# Designing a minibinder for an Agarivorans STAS/SEC14 protein

The target is a STAS/SEC14 domain-containing protein from Agarivorans.

Target sequence: MEIEGTGPWNLEQMEESGGAAAPILDQLLDSPWGVLATFHGETFYTEDAANQLIEWLKVEKQRGRVATALILTHASVPELAKWHLSQIYIQAGETVQIFTDKGEALSWLKQKIAEYEQQAAFEDHL

Starting binder sequence: SSPAIRLAIYEFMLSIVQSQFRTSKKEGVDDKDGARAAIHELMDLMEDSEEVNRELREILAQV

Predicted complex (target, then binder):
Amino acid sequence: MEIEGTGPWNLEQMEESGGAAAPILDQLLDSPWGVLATFHGETFYTEDAANQLIEWLKVEKQRGRVATALILTHASVPELAKWHLSQIYIQAGETVQIFTDKGEALSWLKQKIAEYEQQAAFEDHL
Amino acid sequence: SSPAIRLAIYEFMLSIVQSQFRTSKKEGVDDKDGARAAIHELMDLMEDSEEVNRELREILAQV
Repeated sequence: MEIEGTGPWNLEQMEESGGAAAPILDQLLDSPWGVLATFHGETFYTEDAANQLIEWLKVEKQRGRVATALILTHASVPELAKWHLSQIYIQAGETVQIFTDKGEALSWLKQKIAEYEQQAAFEDHL
Repeated sequence: SSPAIRLAIYEFMLSIVQSQFRTSKKEGVDDKDGARAAIHELMDLMEDSEEVNRELREILAQV
């Protein structure tokens, strides 16, 4: 799944985005999936928006979300953006990495999905 | 850009640091290197605000 957005985000914008995404998430089957997220602007969530994102990520993880690759196209404060976004995803228990190259991001996502499928097959065998 | 808008942006970014540092301690998810890098980046950006820099130094000491 590929998503795109422009920050910063407040809770109202998060709720609008969640409403638009819900039908797409309902079409995702039991197969594992990854997210490529391309973010523009200042990529910060307000505290209530970040908490909402964490709850969504936890739910989506139970529905087959394996990993998120982030591409930040503009960051006036790249270290703060990296720390902020990584901490949100890590707090949700999400496998996350930041990239500059879309090709590398897609390859990384494919690897994480394959690793997840191998682990799930091993656990089912046991 | 106007001094008032510039200060509002600084205070927003400071609030992100404060909130995230509080959350990282509570949840036990601790990226000290990332936290230090982010705080130093903001201190450089905001060097014209002694008040914001003082608050950033206080947070940095607790990392």

All structures and binding effects described here are computed predictions, not laboratory measurements.

## Helix 2 and the stretch leading into it

The starting binder is the first template, the design against which a mutant is judged. What does G34I do in its helix 2, where glycine only grazes target W83? The mutant ranks far worse, and the model cannot place it reliably on the target. A branched side chain probably needs more room than there is beside the tryptophan.

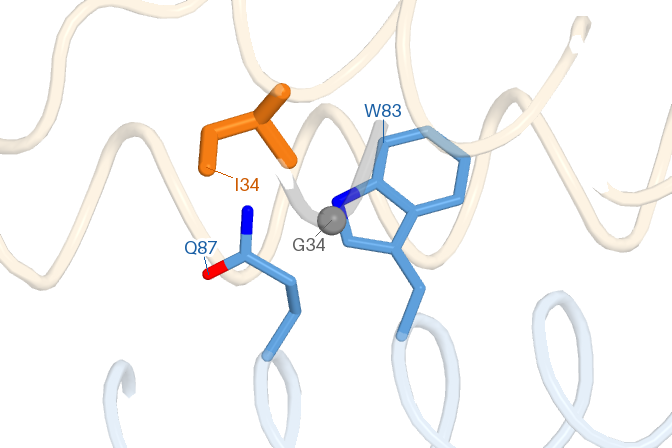
G34I is overlaid on the template's pose near target W83 and Q87, with the old residue gray, the new one orange and the target's residues blue. Each close-up shows one of several predicted models, with close polar atoms joined by dashes; the text counts only contacts that most of the models share.

Binder A37 rests against target E79, and binder L42 against target L80. How do A37Y and L42I fare together? Computed binding drops sharply, leaving no dependable structure. The large tyrosine may crowd the target, or isoleucine may fit the helix less well, but the two effects cannot be separated.

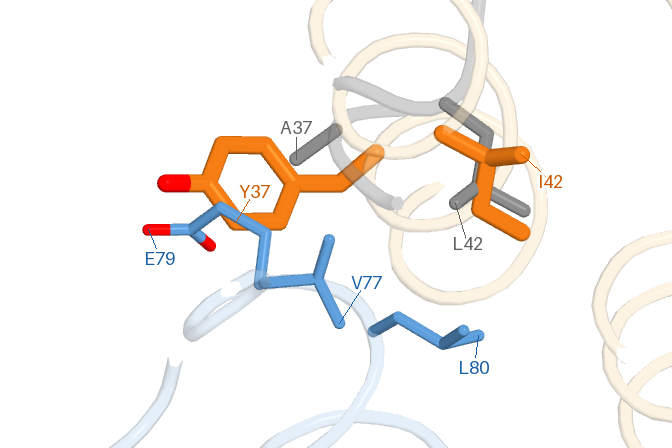
A37Y and L42I are overlaid on the template's pose beside target V77, E79 and L80.

What about E27A with G34A, replacing a glutamate that lies against target Q91 and the glycine near target W83? The calculation strongly disfavors the pair and finds no convincing bound arrangement. Even a methyl group may be too much at position 34, although shortening the glutamate could also be responsible.

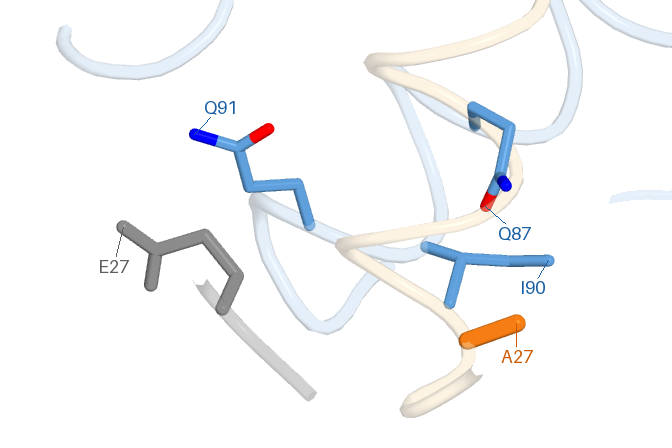
E27A is shown on the template's pose with target Q87, I90 and Q91.

Suppose E27R reverses the charge next to target Q91, while A37Q lengthens the alanine touching target E79. What follows? This mutant is predicted to bind much more weakly, and its placement is uncertain. Both mutants that enlarge A37 fare badly, which hints at limited space, but each carries a second mutation.

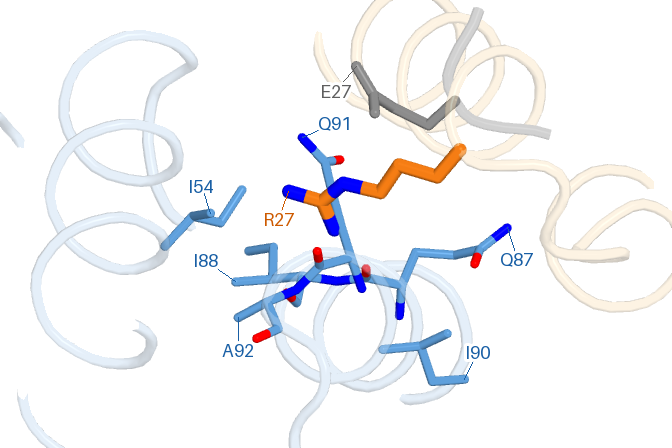
E27R is shown on the template's pose among target residues including I54, Q87, I90 and Q91.

In the binder's loop, D31 makes only glancing contact with target W83 and Q87. How does D31M compare? It ranks far below the template, with no trustworthy complex to inspect. Such faint contacts do not explain the loss. Aspartate often steadies a turn or caps the start of a helix, and methionine may fail in that structural role.

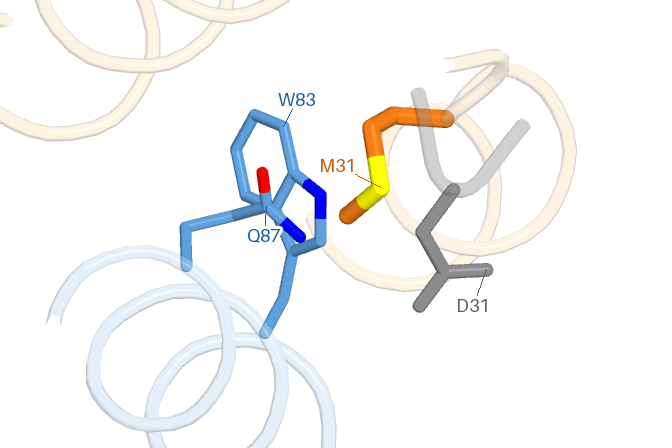
D31M is shown beside target W83 and Q87.

Binder S19 brushes target E47, while binder E41 lies across target V77, P78 and E79 and hydrogen-bonds to the backbone of E79 and L80. What comes of combining S19N and E41L? Computed binding falls steeply, and no clear binding mode emerges. Leucine cannot accept hydrogen bonds from backbone NH groups as glutamate does, making it a plausible cause, though S19N may contribute.

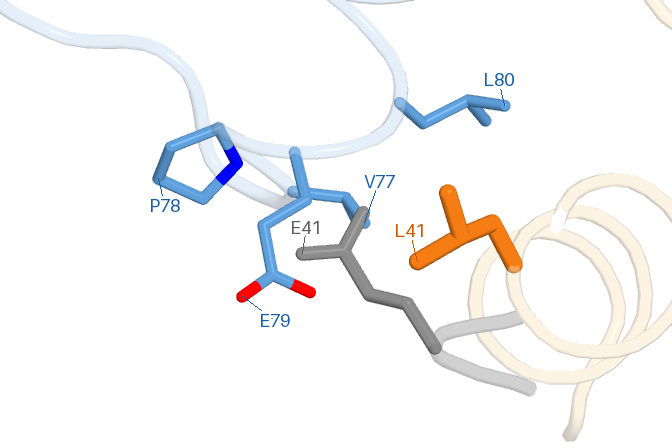
E41L is shown with target V77, P78, E79 and L80.

How does the binder respond to A35N, at an alanine that sits against target W83? The mutation is heavily disfavored, and the model gives no reliable docking. Asparagine is larger, more polar and less suited to a helix, so it probably makes a poor substitute for a methyl group against the ring.

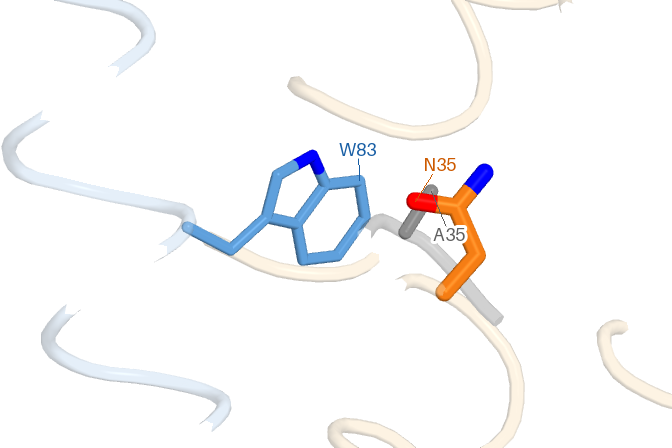
A35N is shown next to target W83.

What if E41Q changes the glutamate that holds the backbone of target E79 and L80, and L42D changes the leucine touching target L80? The mutant ranks worse, again without a dependable structure. Glutamine can still form hydrogen bonds but lacks the charge, and aspartate would bring a charge to a nonpolar contact. Either could account for the decline.

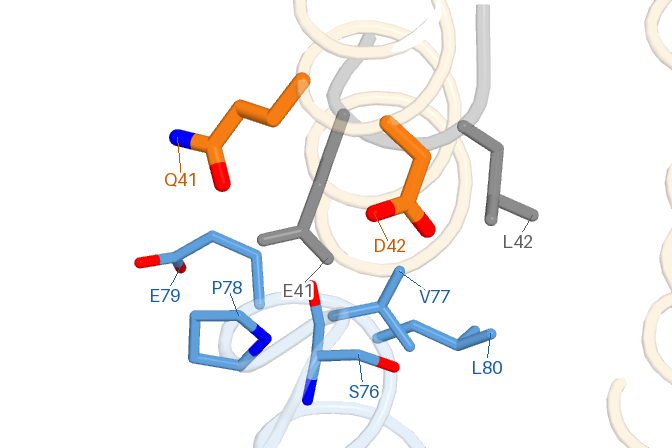
E41Q and L42D are overlaid on the template's pose near target residues S76 through L80.

## The loop and helix 1

Binder V29 leans from the loop onto target I90. Where does V29N rank? It is predicted to bind more weakly, and its contacts cannot be assigned with confidence. A polar amide is presumably a poorer partner for isoleucine than the hydrocarbon side chain of valine.

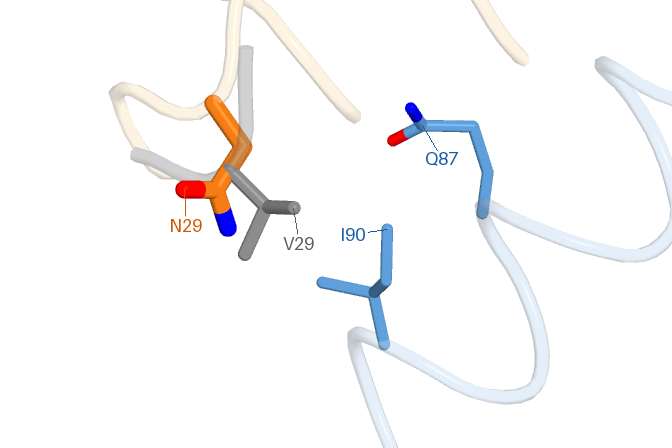
V29N is shown with target Q87 and I90.

On helix 1, binder F12 meets target F44. What difference does the added hydroxyl of F12Y make? Computed binding goes down, and the model is unsure how the mutant sits. The hydroxyl may lack space, or it may have to shed water without finding a hydrogen-bond partner.

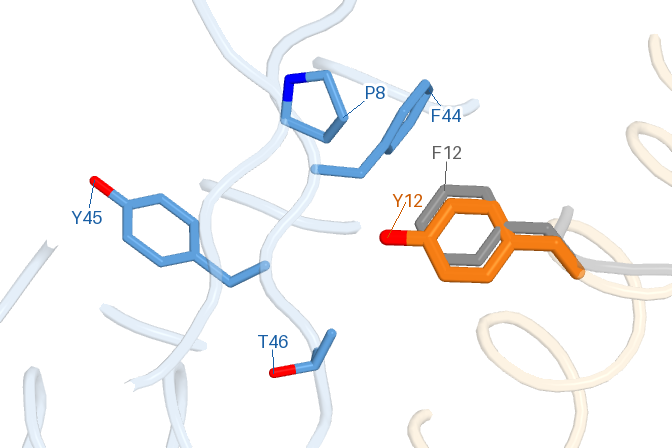
F12Y is shown near target P8, F44, Y45 and T46.

Binder Q20 touches target W83, H84 and Q87 and hydrogen-bonds to both the side chain and backbone of H84. What happens with Q20T? The mutant ranks far better and becomes the template.

Threonine touches the same residues and keeps a hydrogen bond to target H84, though not to its backbone. Binder I16 now reaches target L80, binder S19 settles against target E47, and binder T23 meets target Q87, while binder M13 loses target L80. The shorter side chain seems to let helix 1 seat more snugly, which may be worth more than the lost bond.

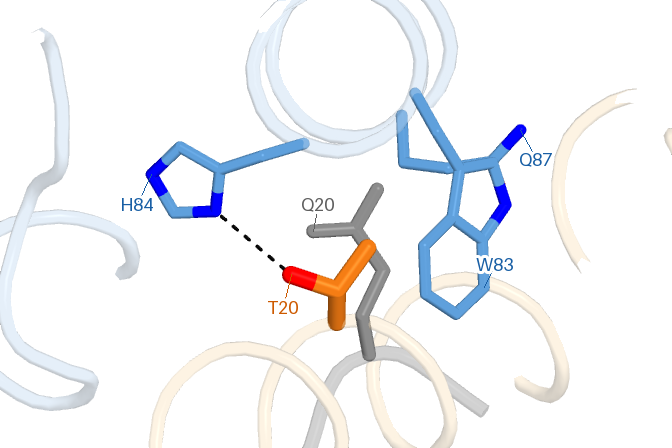
Q20T is shown with target W83, H84 and Q87.

In this template, T23 rests on target Q87 and Q91. How does T23K affect the ranking? It stays about level, so threonine is kept. The lysine contacts target I54, I88 and Q91 and hydrogen-bonds to target N51, but binder K26 loses its own bond to N51. One lysine appears to take over from another, with little net effect.

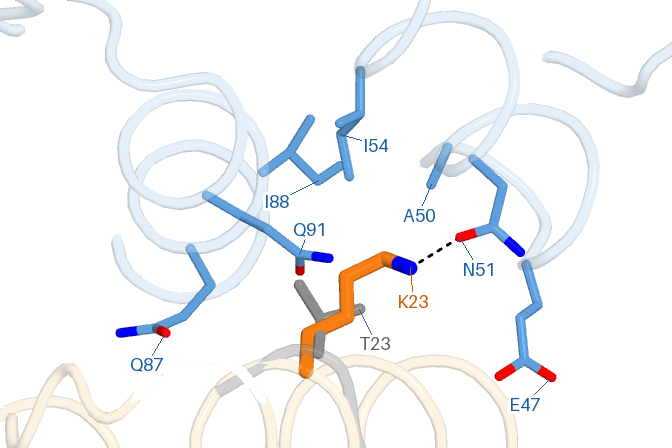
T23K is shown among target residues including N51, I54, I88 and Q91.

Binder I9 has no consistent partner, and binder M13 touches target V77. What do I9H and M13L do together? Computed binding goes up, and both mutations enter the template. H9 contacts and hydrogen-bonds to target E42, while L13 nestles against target F44, V77 and L80. Binder V17 gains contact with target L80 as binder L42 loses it, and the bond from binder K26 to target N51 disappears. The benefit could come from fuller nonpolar packing, the new polar contact or both.

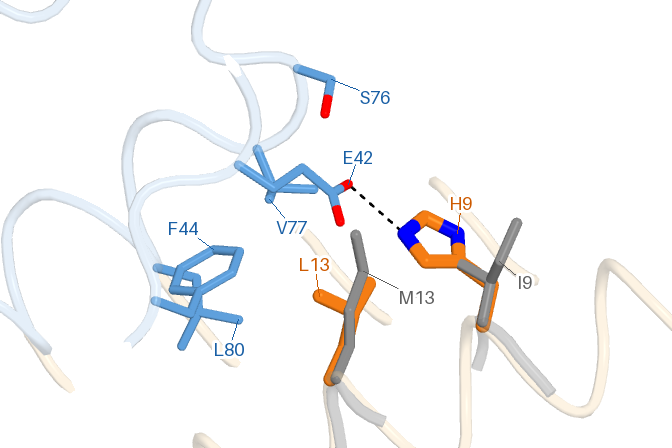
I9H and M13L are shown with target E42, F44, S76, V77 and L80.

## Around target L80 and W83

Binder G34 still only skims target W83. How does a flexible, charged side chain fare there, in G34E? The calculation strongly disfavors it and yields no credible complex. Isoleucine and glutamate differ greatly in chemistry, yet each is costly alone, and the mutant containing alanine also ranks poorly. Lack of room is the simplest inference that fits all three.

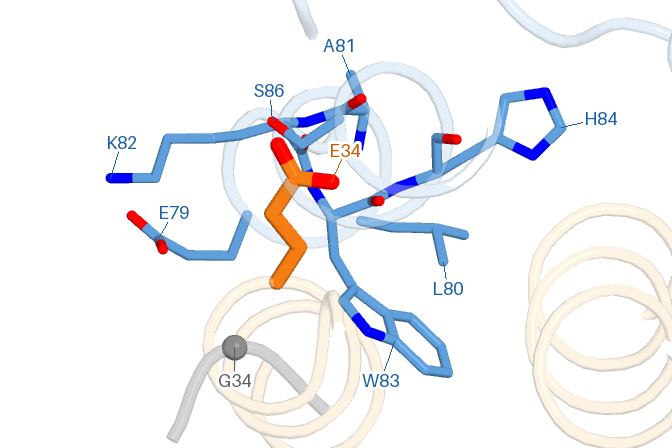
G34E is overlaid on the template's pose near target residues including E79, L80, K82 and W83.

What does L13V do at the leucine that spans target F44, V77 and L80? The mutant is predicted to bind more weakly, so leucine stays. Valine retains only a faint touch on target L80. Binder H9 lets go of target E42 and binder V17 of target W83, although binder L42 regains target L80. Valine is probably too short to fill this nonpolar patch.

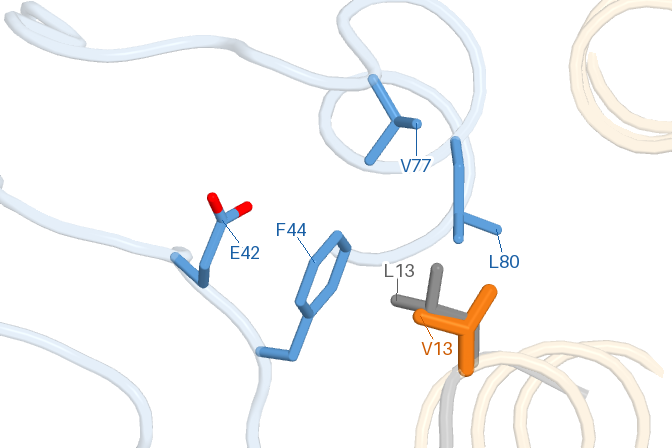
L13V is shown with target E42, F44, V77 and L80.

D30, in the binder's loop, makes no lasting contact with the target. Does D30L matter? The calculation favors it, and it is carried into the template. Leucine lies against target W83, binder T23 gains a hydrogen bond to target Q91, and binder S24 bonds to target Q87 and Q91. In exchange, binder I16 and V17 lose target L80, and binder T20 no longer packs against target H84. Covering more of the tryptophan may draw this end of helix 1 toward the two glutamines.

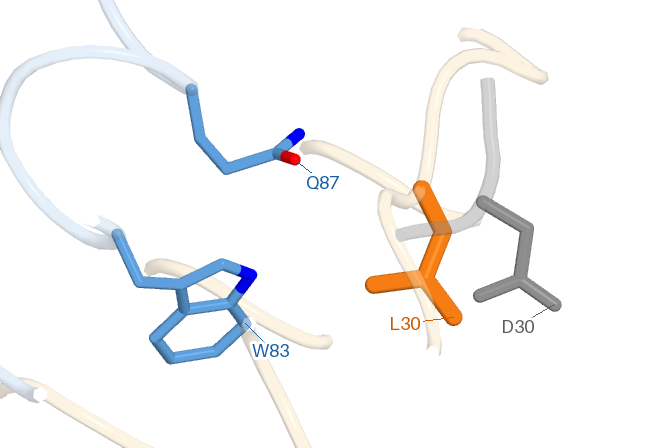
D30L is shown beside target W83 and Q87.

## Farther along helix 2

Binder M46 also lacks a regular partner on the target. What is the effect of M46A? Computed binding is essentially unchanged, and the template keeps methionine. Alanine finds no partner either, and target L80 exchanges its contact with binder L42 for one with binder V17. The position probably lies too far from the interface to count for much.

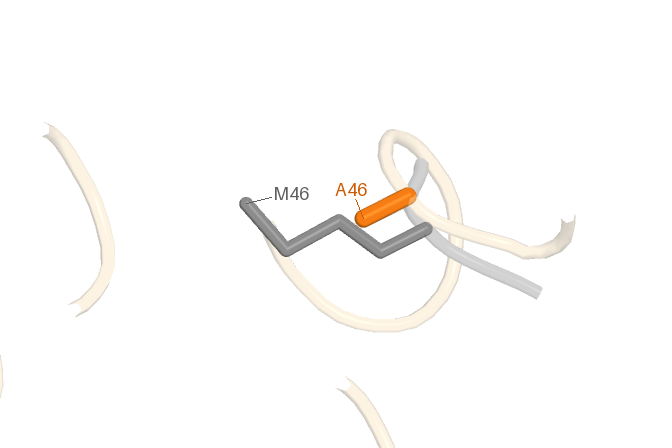
M46A is shown with no target residue near enough to draw.

## The interface as a whole

The best design of the series carries I9H, M13L, Q20T and D30L. It ranks far better than the starting binder, and its interface is predicted with confidence.

Final binder sequence: SSPAIRLAHYEFLLSIVQSTFRTSKKEGVLDKDGARAAIHELMDLMEDSEEVNRELREILAQV

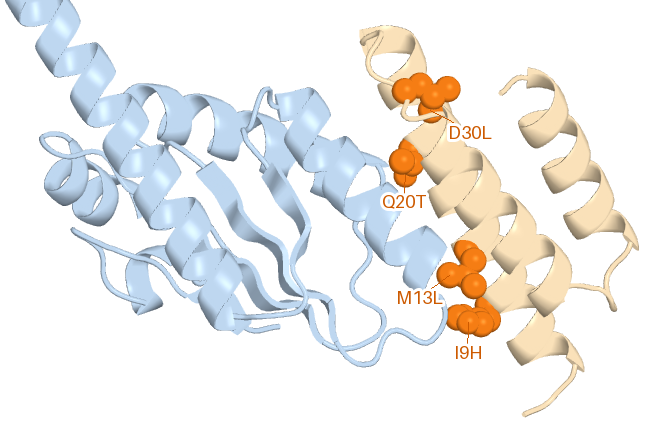
The final complex is shown with the target pale blue, the binder pale orange and the side chains that differ from the start as orange spheres.

What does this target want from a binder? The predictions favor nonpolar side chains over target F44 and L80, supplied by binder F12, L13 and I16 in helix 1 and A38 and L42 in helix 2. Phenylalanine outranks tyrosine at binder position 12, and leucine outranks valine at 13. The value of binder H9 is uncertain, since it arrives together with L13 and is not among the final model's contacts.

Around target W83, they favor compact residues: threonine at binder position 20, hydrogen-bonded to target H84, with glycine at 34 and alanine at 35. The binder's loop adds nonpolar cover, with L30 on target W83 and V29 on target I90. Next to them, binder D31 is much preferred to methionine, and its backbone hydrogen-bonds to target W83 and Q87 in the final model.

Polar contacts complete the modelled interface. Binder E41 holds the backbone of target E79 and L80, binder R22 forms a salt bridge with target E47, and binder T23 and S24 bond to target Q91, with S24 also reaching Q87. The predictions argue against bulk at binder position 34 and against a polar amide at 29 or 35. They also favor leaving binder S19, E27, A37, E41 and L42 alone, though that evidence comes only from paired mutations.